Engineer: This site on a bacterial winged helix-turn-helix transcriptional regulator mixes hydrophobic side chains with arginines and glutamates, mostly on helices. How can a nanobody cover the greasy parts while satisfying the charges?

The target is: MRSTVLMVDEDRLSETFSALANATRRAILVRLAQGAANVNDLAAPFDLTLPAISKHIKVLERAGLVIRGQRAPVPACALDARRLEEVSTWAEQYRPVWEGRFDRMSDYVQQLQARSNEERKP

The starting nanobody, numbered sequentially along its chain, is: QVQLVESGGGLVQAGGSLRLSCAASGSISGALFMGWYRQAPGKQREVVATSYLNGDTSYADSVKGRFTISRDNDKNTVDLQMNNLKPEDTADYYCRALWLGSGGLLGLYWGQGTQVTVSS

Predicted starting complex, target first:
């Protein structure tokens, strides 16, 4: 059994997935990928009140997906991609399983084609 | 839709150096992270080094002080300078990158890999 799956900080990973399980929060991350923005700048494009956008930002910040600057009067929000790398790394552990299914099926098909080609060699 | 192409692999003696380069068809300035991973025969892929959008970098403990990752915006590449190479560094090296697309869709891409062999 691969211990990496079991030893990942499940509380941290769960918080990240929970934060990403919302279309508005994902859209906020897309905007922040283009550059830092304060909550005032974020509210208008999403047709959200300042309290509503701030609540989303707080969820993203708790999950480690957003970092707030300390500059007053309204700190800028910036994307932190470290947790997205962790999510992608977690998902990637299933890539060998998924690729293995395609590889085994592909190998079988190739073996059938190779036998056919050997019988039909010009 | 983004393609990543690695280059710079080869055979080198222990103690030597190599520089790997990963060329991207999309602008690397939009990548949330770009990194180098490696896979030795019979082992899982492991992260070697990552360059994040904010300029931070991260390294595996086994390569700290010997390897340096950098982004070259002019060439649109992410490079891995590997110094003081050891036989344990022998592996296929892969470039990996993440773009966050419209609607929050993740675009995770891998290159085809480049082989590094370090002889003792």
């Amino acid at each position: 059994m691969r211990s990496t799956v079991l030893m990942v900080d499940e509380d941290r990973l769960s918080e990240t997935f929970s934060a990403l399980a919302n279309a508005t929060r994902r859209a906020i991350l897309v905007r922040l990928a283009q550059g830092a923005a304060n909550v005032n700048d974020l509210a208008a494009p999403f047709d959200l009140t300042l309290p509503a956008i701030s609540k989303h930002i707080k969820v993203l910040e708790r999950a480690g997906l957003v970092i707030r600057g300390q500059r007053a009067p309204v700190p800028a929000c910036a994307l932190d991609a470290r947790r997205l790398e962790e999510v992608s790394t977690w998902a990637e552990q299933y890539r060998p399983v998924w690729e293995g299914r395609f590889d085994r099926m592909s190998d079988y098909v190739q073996q059938l084609q190779a036998r056919s080609n050997e019988e039909r060699k010009p | 839709q983004v393609q990543l192409v690695e280059s710079g692999g080869g055979l080198v003696q222990a103690g030597g150096s190599l520089r790997l380069s990963c060329a991207a068809s999309g602008s690397i300035s939009g990548a949330l992270f770009m990194g180098w991973y490696r896979q030795a025969p019979g082992k899982q892929r492991e992260v070697v080094a990552t360059s994040y959008l904010n300029g931070d970098t991260s390294y595996a403990d086994s390569v700290k002080g010997r390897f340096t990752i950098s982004r070259d915006n002019d060439k649109n590449t992410v490079d891995l300078q590997m110094n003081n190479l050891k036989p344990e560094d022998t592996a296929d090296y892969y470039c990996r990158a993440l773009w966050l697309g419209s609607g929050g869709l993740l675009g995770l891409y891998w290159g085809q890999g480049t082989q590094v062999t370090v002889s003792s």

Analyst: It needs nonpolar surfaces that fit and well-placed polar partners. All structures and binding outcomes here are computed predictions, not measurements.

Engineer: How does the candidate L32->M/S58->E fare, in CDR1 and CDR2?

Analyst: It is predicted to bind more weakly than the start. Binder L32 rests against target A33 and L79, while S58 grazes target R82. The candidate has no reliable modelled pose, so neither replacement can be singled out.

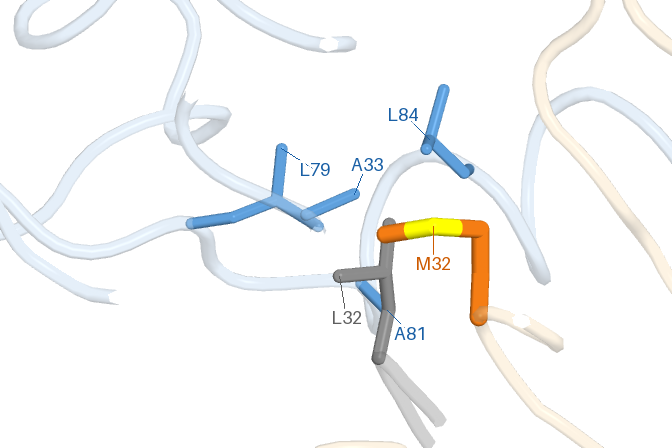
L32->M near target A33 and L79, with the old side chain gray, the new one orange and target residues blue. The close-ups each come from a single predicted structure, whose polar contacts are dashed; the text follows the consensus of the predictions, so the two can differ.

Engineer: What about L32->R/Y52->L/S58->T?

Analyst: Predicted affinity is lower, and the pose is uncertain. Binder Y52, in CDR2, lies against target A81, R82 and E85 and hydrogen-bonds to E85. Leucine cannot make that bond, and arginine at 32 brings charge to a nonpolar contact. Either could hurt.

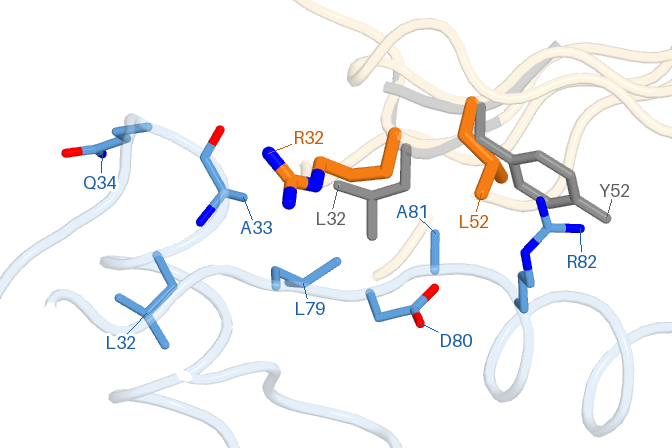
Y52->L and L32->R, overlaid on the earlier pose, near target A33, L79, A81 and R82.

Engineer: And F33->A/T50->V/G104->K?

Analyst: That underperforms in silico, with no dependable placement. Binder F33 in CDR1 and T50 in CDR2 both touch target E85, and T50 hydrogen-bonds to it. Removing the ring and hydroxyl may leave E85 poorly supported, though the lysine also lands near target R26, which CDR3's G104 brushes.

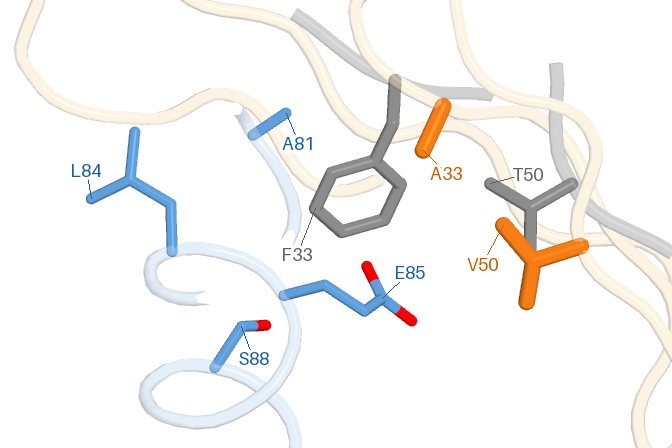
F33->A and T50->V near target A81, L84, E85 and S88.

Engineer: What happens with T50->K/Y52->R/G104->N?

Analyst: It comes out behind in the prediction. Positive charges might seem to suit target E85, but no trustworthy pose emerges. Long, flexible side chains may substitute poorly for the hydroxyl-bearing T50 and Y52, although the glycine replacement could also contribute.

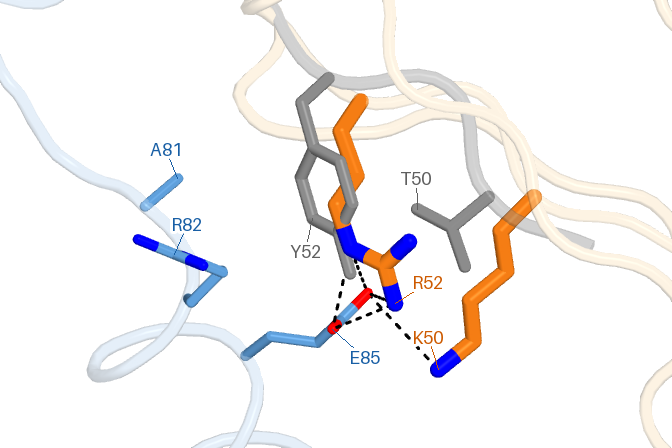
Y52->R and T50->K near target A81, R82 and E85.

Engineer: How about Y52->F/L53->F/L100->A?

Analyst: Predicted binding is weaker, and the pose is unresolved. Binder position 52 loses the hydroxyl that serves target E85, 53 grows bulkier beside A33, and CDR3's 100 loses most of the side chain covering L29 and V30. Their effects cannot be separated.

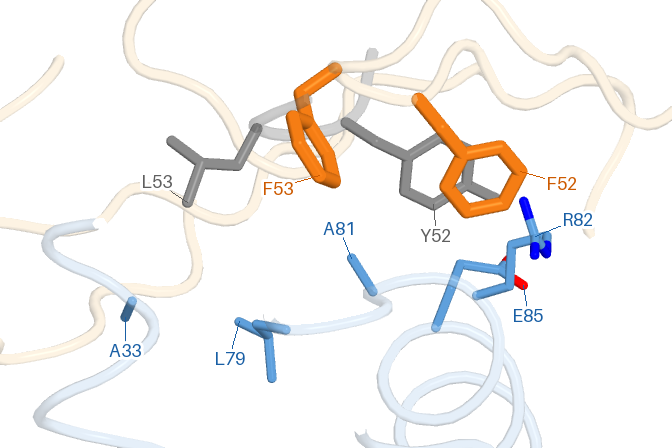
Y52->F and L53->F near target A33, L79, A81, R82 and E85.

Engineer: What does L100->I/L106->F do in CDR3?

Analyst: It is predicted to bind more tightly and becomes the running best. I100 keeps target V30 but lets go of L29. Binder L106 had no consistent contact, whereas F106 reaches target L84. The pose shifts, and binder L53 gains target L79. Better hydrophobic coverage is a plausible reason, though neither replacement is isolated.

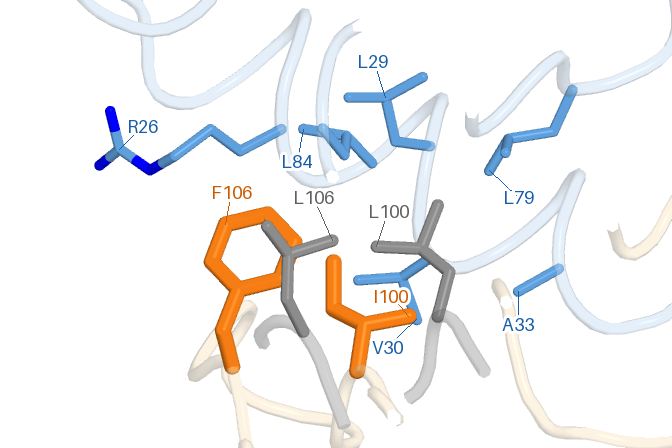
L100->I and L106->F near target L29, V30, L79 and L84.

Engineer: Building on that, what about F33->R?

Analyst: Predicted affinity is far lower. The ring's contact with target E85 gives way to no credible pose at all. Arginine could in principle pair with glutamate, so I infer that the ring's shape matters more here than opposite charge.

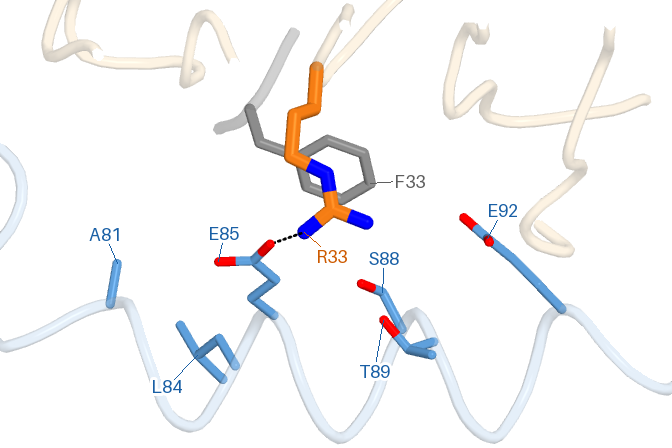
F33->R near target L84, E85 and S88.

Engineer: And G107->S, in CDR3?

Analyst: This candidate outperforms the running best in silico and takes its place. Neither residue touches the target consistently, so contacts do not explain the gain. Serine might restrain the loop.

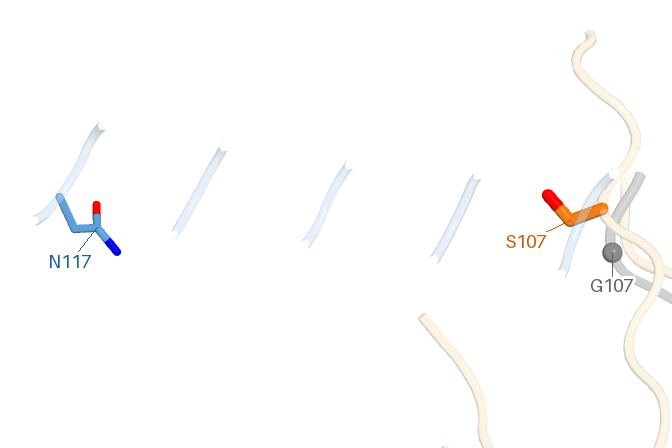
G107->S with target N117.

Engineer: How does R96->S compare?

Analyst: It is predicted to bind more weakly. Binder R96, at the base of CDR3, hydrogen-bonds to target S88 and T89. Serine makes no lasting contact, probably because it is too short to reach them.

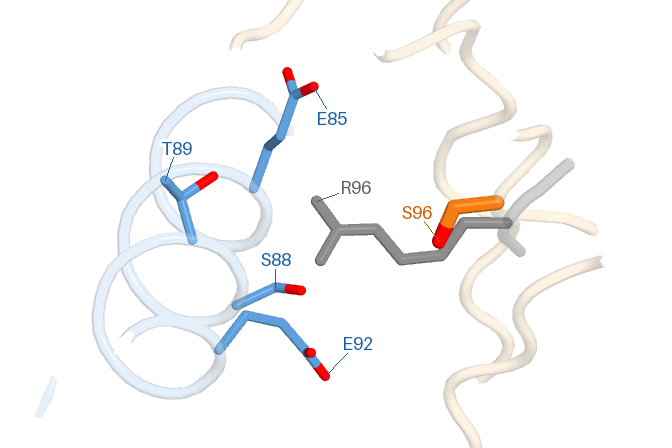
R96->S near target S88 and T89.

Engineer: What about L53->K, in CDR2?

Analyst: Predicted affinity drops. Leucine sits against target A33, while lysine only skims it, and binder F106 loses a contact with target L20. A charged tip seems ill suited to alanine's methyl group.

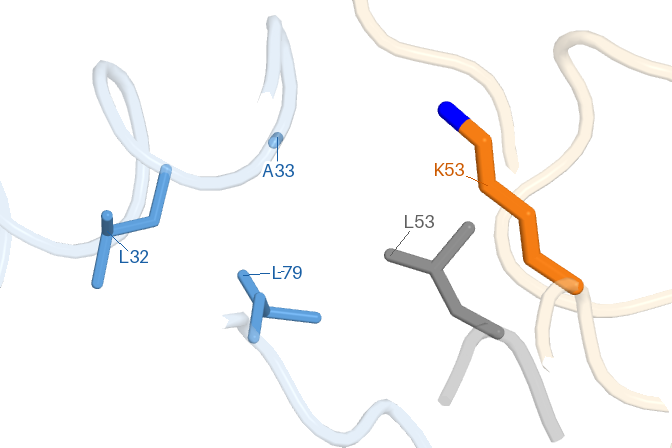
L53->K near target L32, A33 and L79.

Engineer: And S102->I, in CDR3?

Analyst: It falls behind the running best in the prediction. Neither side chain has a stable target contact, so the interface offers no clear explanation.

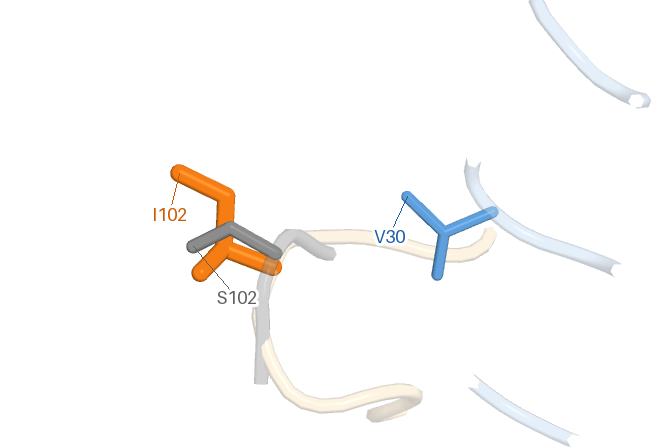
S102->I with target V30.

Engineer: What comes of F33->I/G104->I?

Analyst: It underperforms badly in silico, with no convincing pose. The ring against target E85 is gone, and a branched residue replaces the glycine that brushed R26 and V30. Lost ring contact or loop crowding could be responsible.

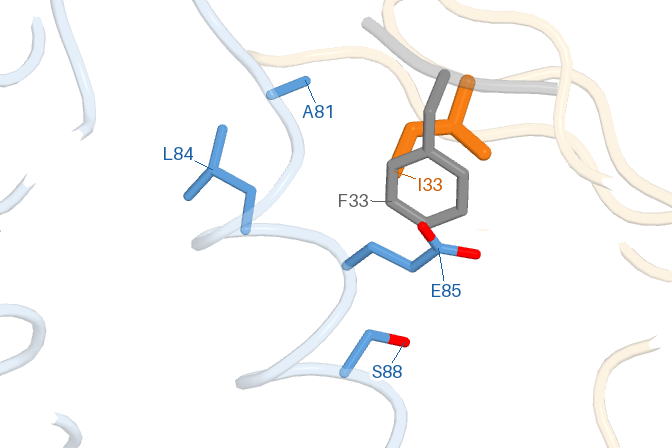
F33->I near target L84, E85 and S88.

Engineer: How does L53->Y do?

Analyst: It is predicted to bind far more weakly. Tyrosine touches target L79 and hydrogen-bonds to its backbone, but gives up leucine's contact with A33. Together with the lysine result, this suggests that a compact nonpolar fit at A33 is worth more than a new hydrogen bond.

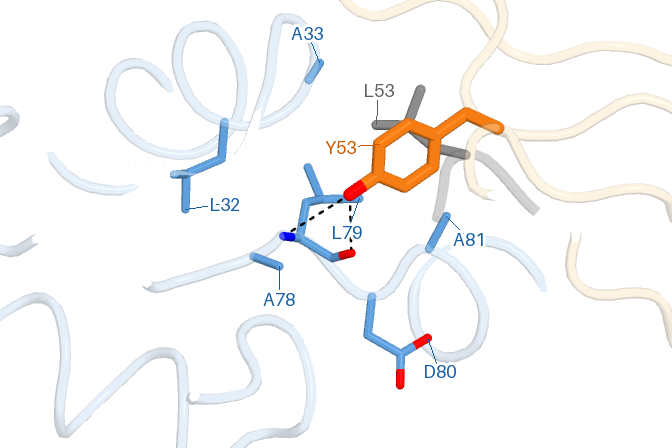
L53->Y near target A33 and L79.

Engineer: What about L53->I/D56->S/L105->G?

Analyst: It comes out ahead in the prediction and is now the running best. I53 retains target A33. In CDR2, D56's salt bridge to target R82 becomes a hydrogen bond from serine. CDR3 position 105 has no regular contact before or after, and binder L98 loses target L84. These contacts do not account for the gain, and no single replacement earns the credit.

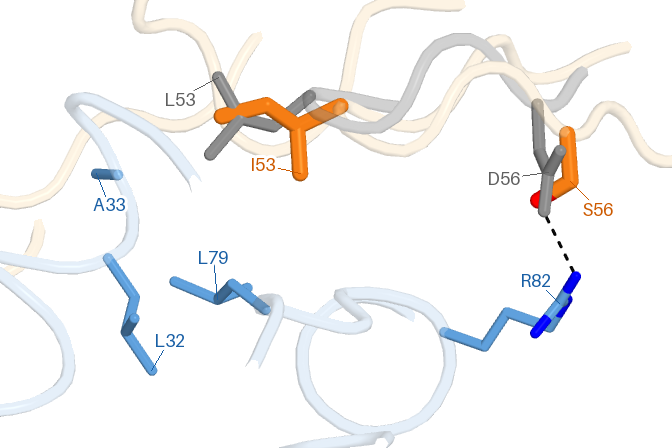
L53->I and D56->S near target A33, L79 and R82.

Engineer: And L32->F/F33->L/G101->Y?

Analyst: Predicted affinity is much lower, and no pose can be trusted. Binder L32 touched target L79, F33 touched E85, and CDR3's G101 grazed V30. The new rings may crowd the interface, or the missing ring at 33 may be the problem.

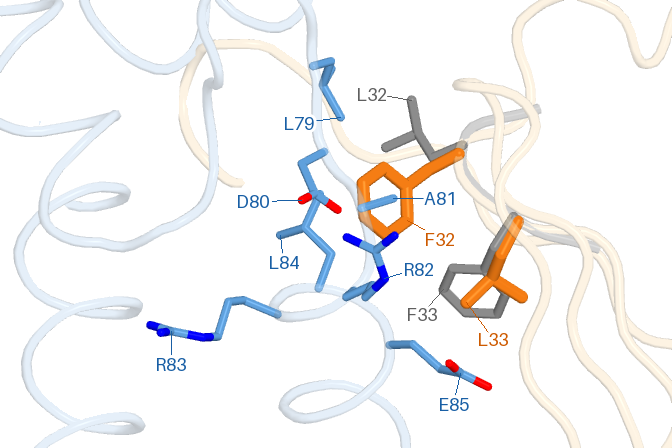
L32->F and F33->L, overlaid on the earlier pose, near target L79, A81 and E85.

Engineer: Which design is best overall?

Analyst: The one carrying L53->I/D56->S/L100->I/L105->G/L106->F/G107->S. It is predicted to bind far more tightly than the start, with moderate confidence in its interface.

Its sequence is: QVQLVESGGGLVQAGGSLRLSCAASGSISGALFMGWYRQAPGKQREVVATSYINGSTSYADSVKGRFTISRDNDKNTVDLQMNNLKPEDTADYYCRALWIGSGGGFSLYWGQGTQVTVSS

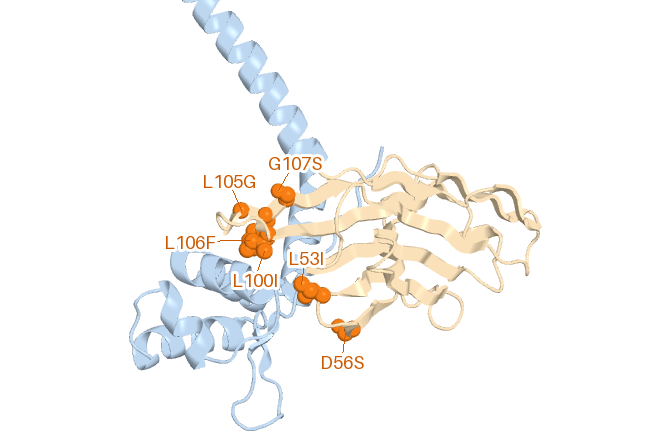
The whole final complex, with the target pale blue, the binder pale orange and side chains that differ from the start as orange spheres.

Engineer: What does this target want from a binder?

Analyst: The predictions favor aliphatic side chains on its nonpolar patch: binder L32 on target L79, I53 on A33, and I100 on L29 and V30, with aromatic F106 covering L20 and L84. Around target E85, they favor F33's ring and the hydroxyls of T50 and Y52, though only position 33 is varied alone. Neutral S56 can serve target R82, and binder L108 and W110 lie against target E92.

They also favor arginine over serine at binder 96 and serine over glycine at 107, although neither has a clear contact in the final model. They disfavor lysine or tyrosine at 53, isoleucine at 102, and trading the ring at 33 for a positive charge.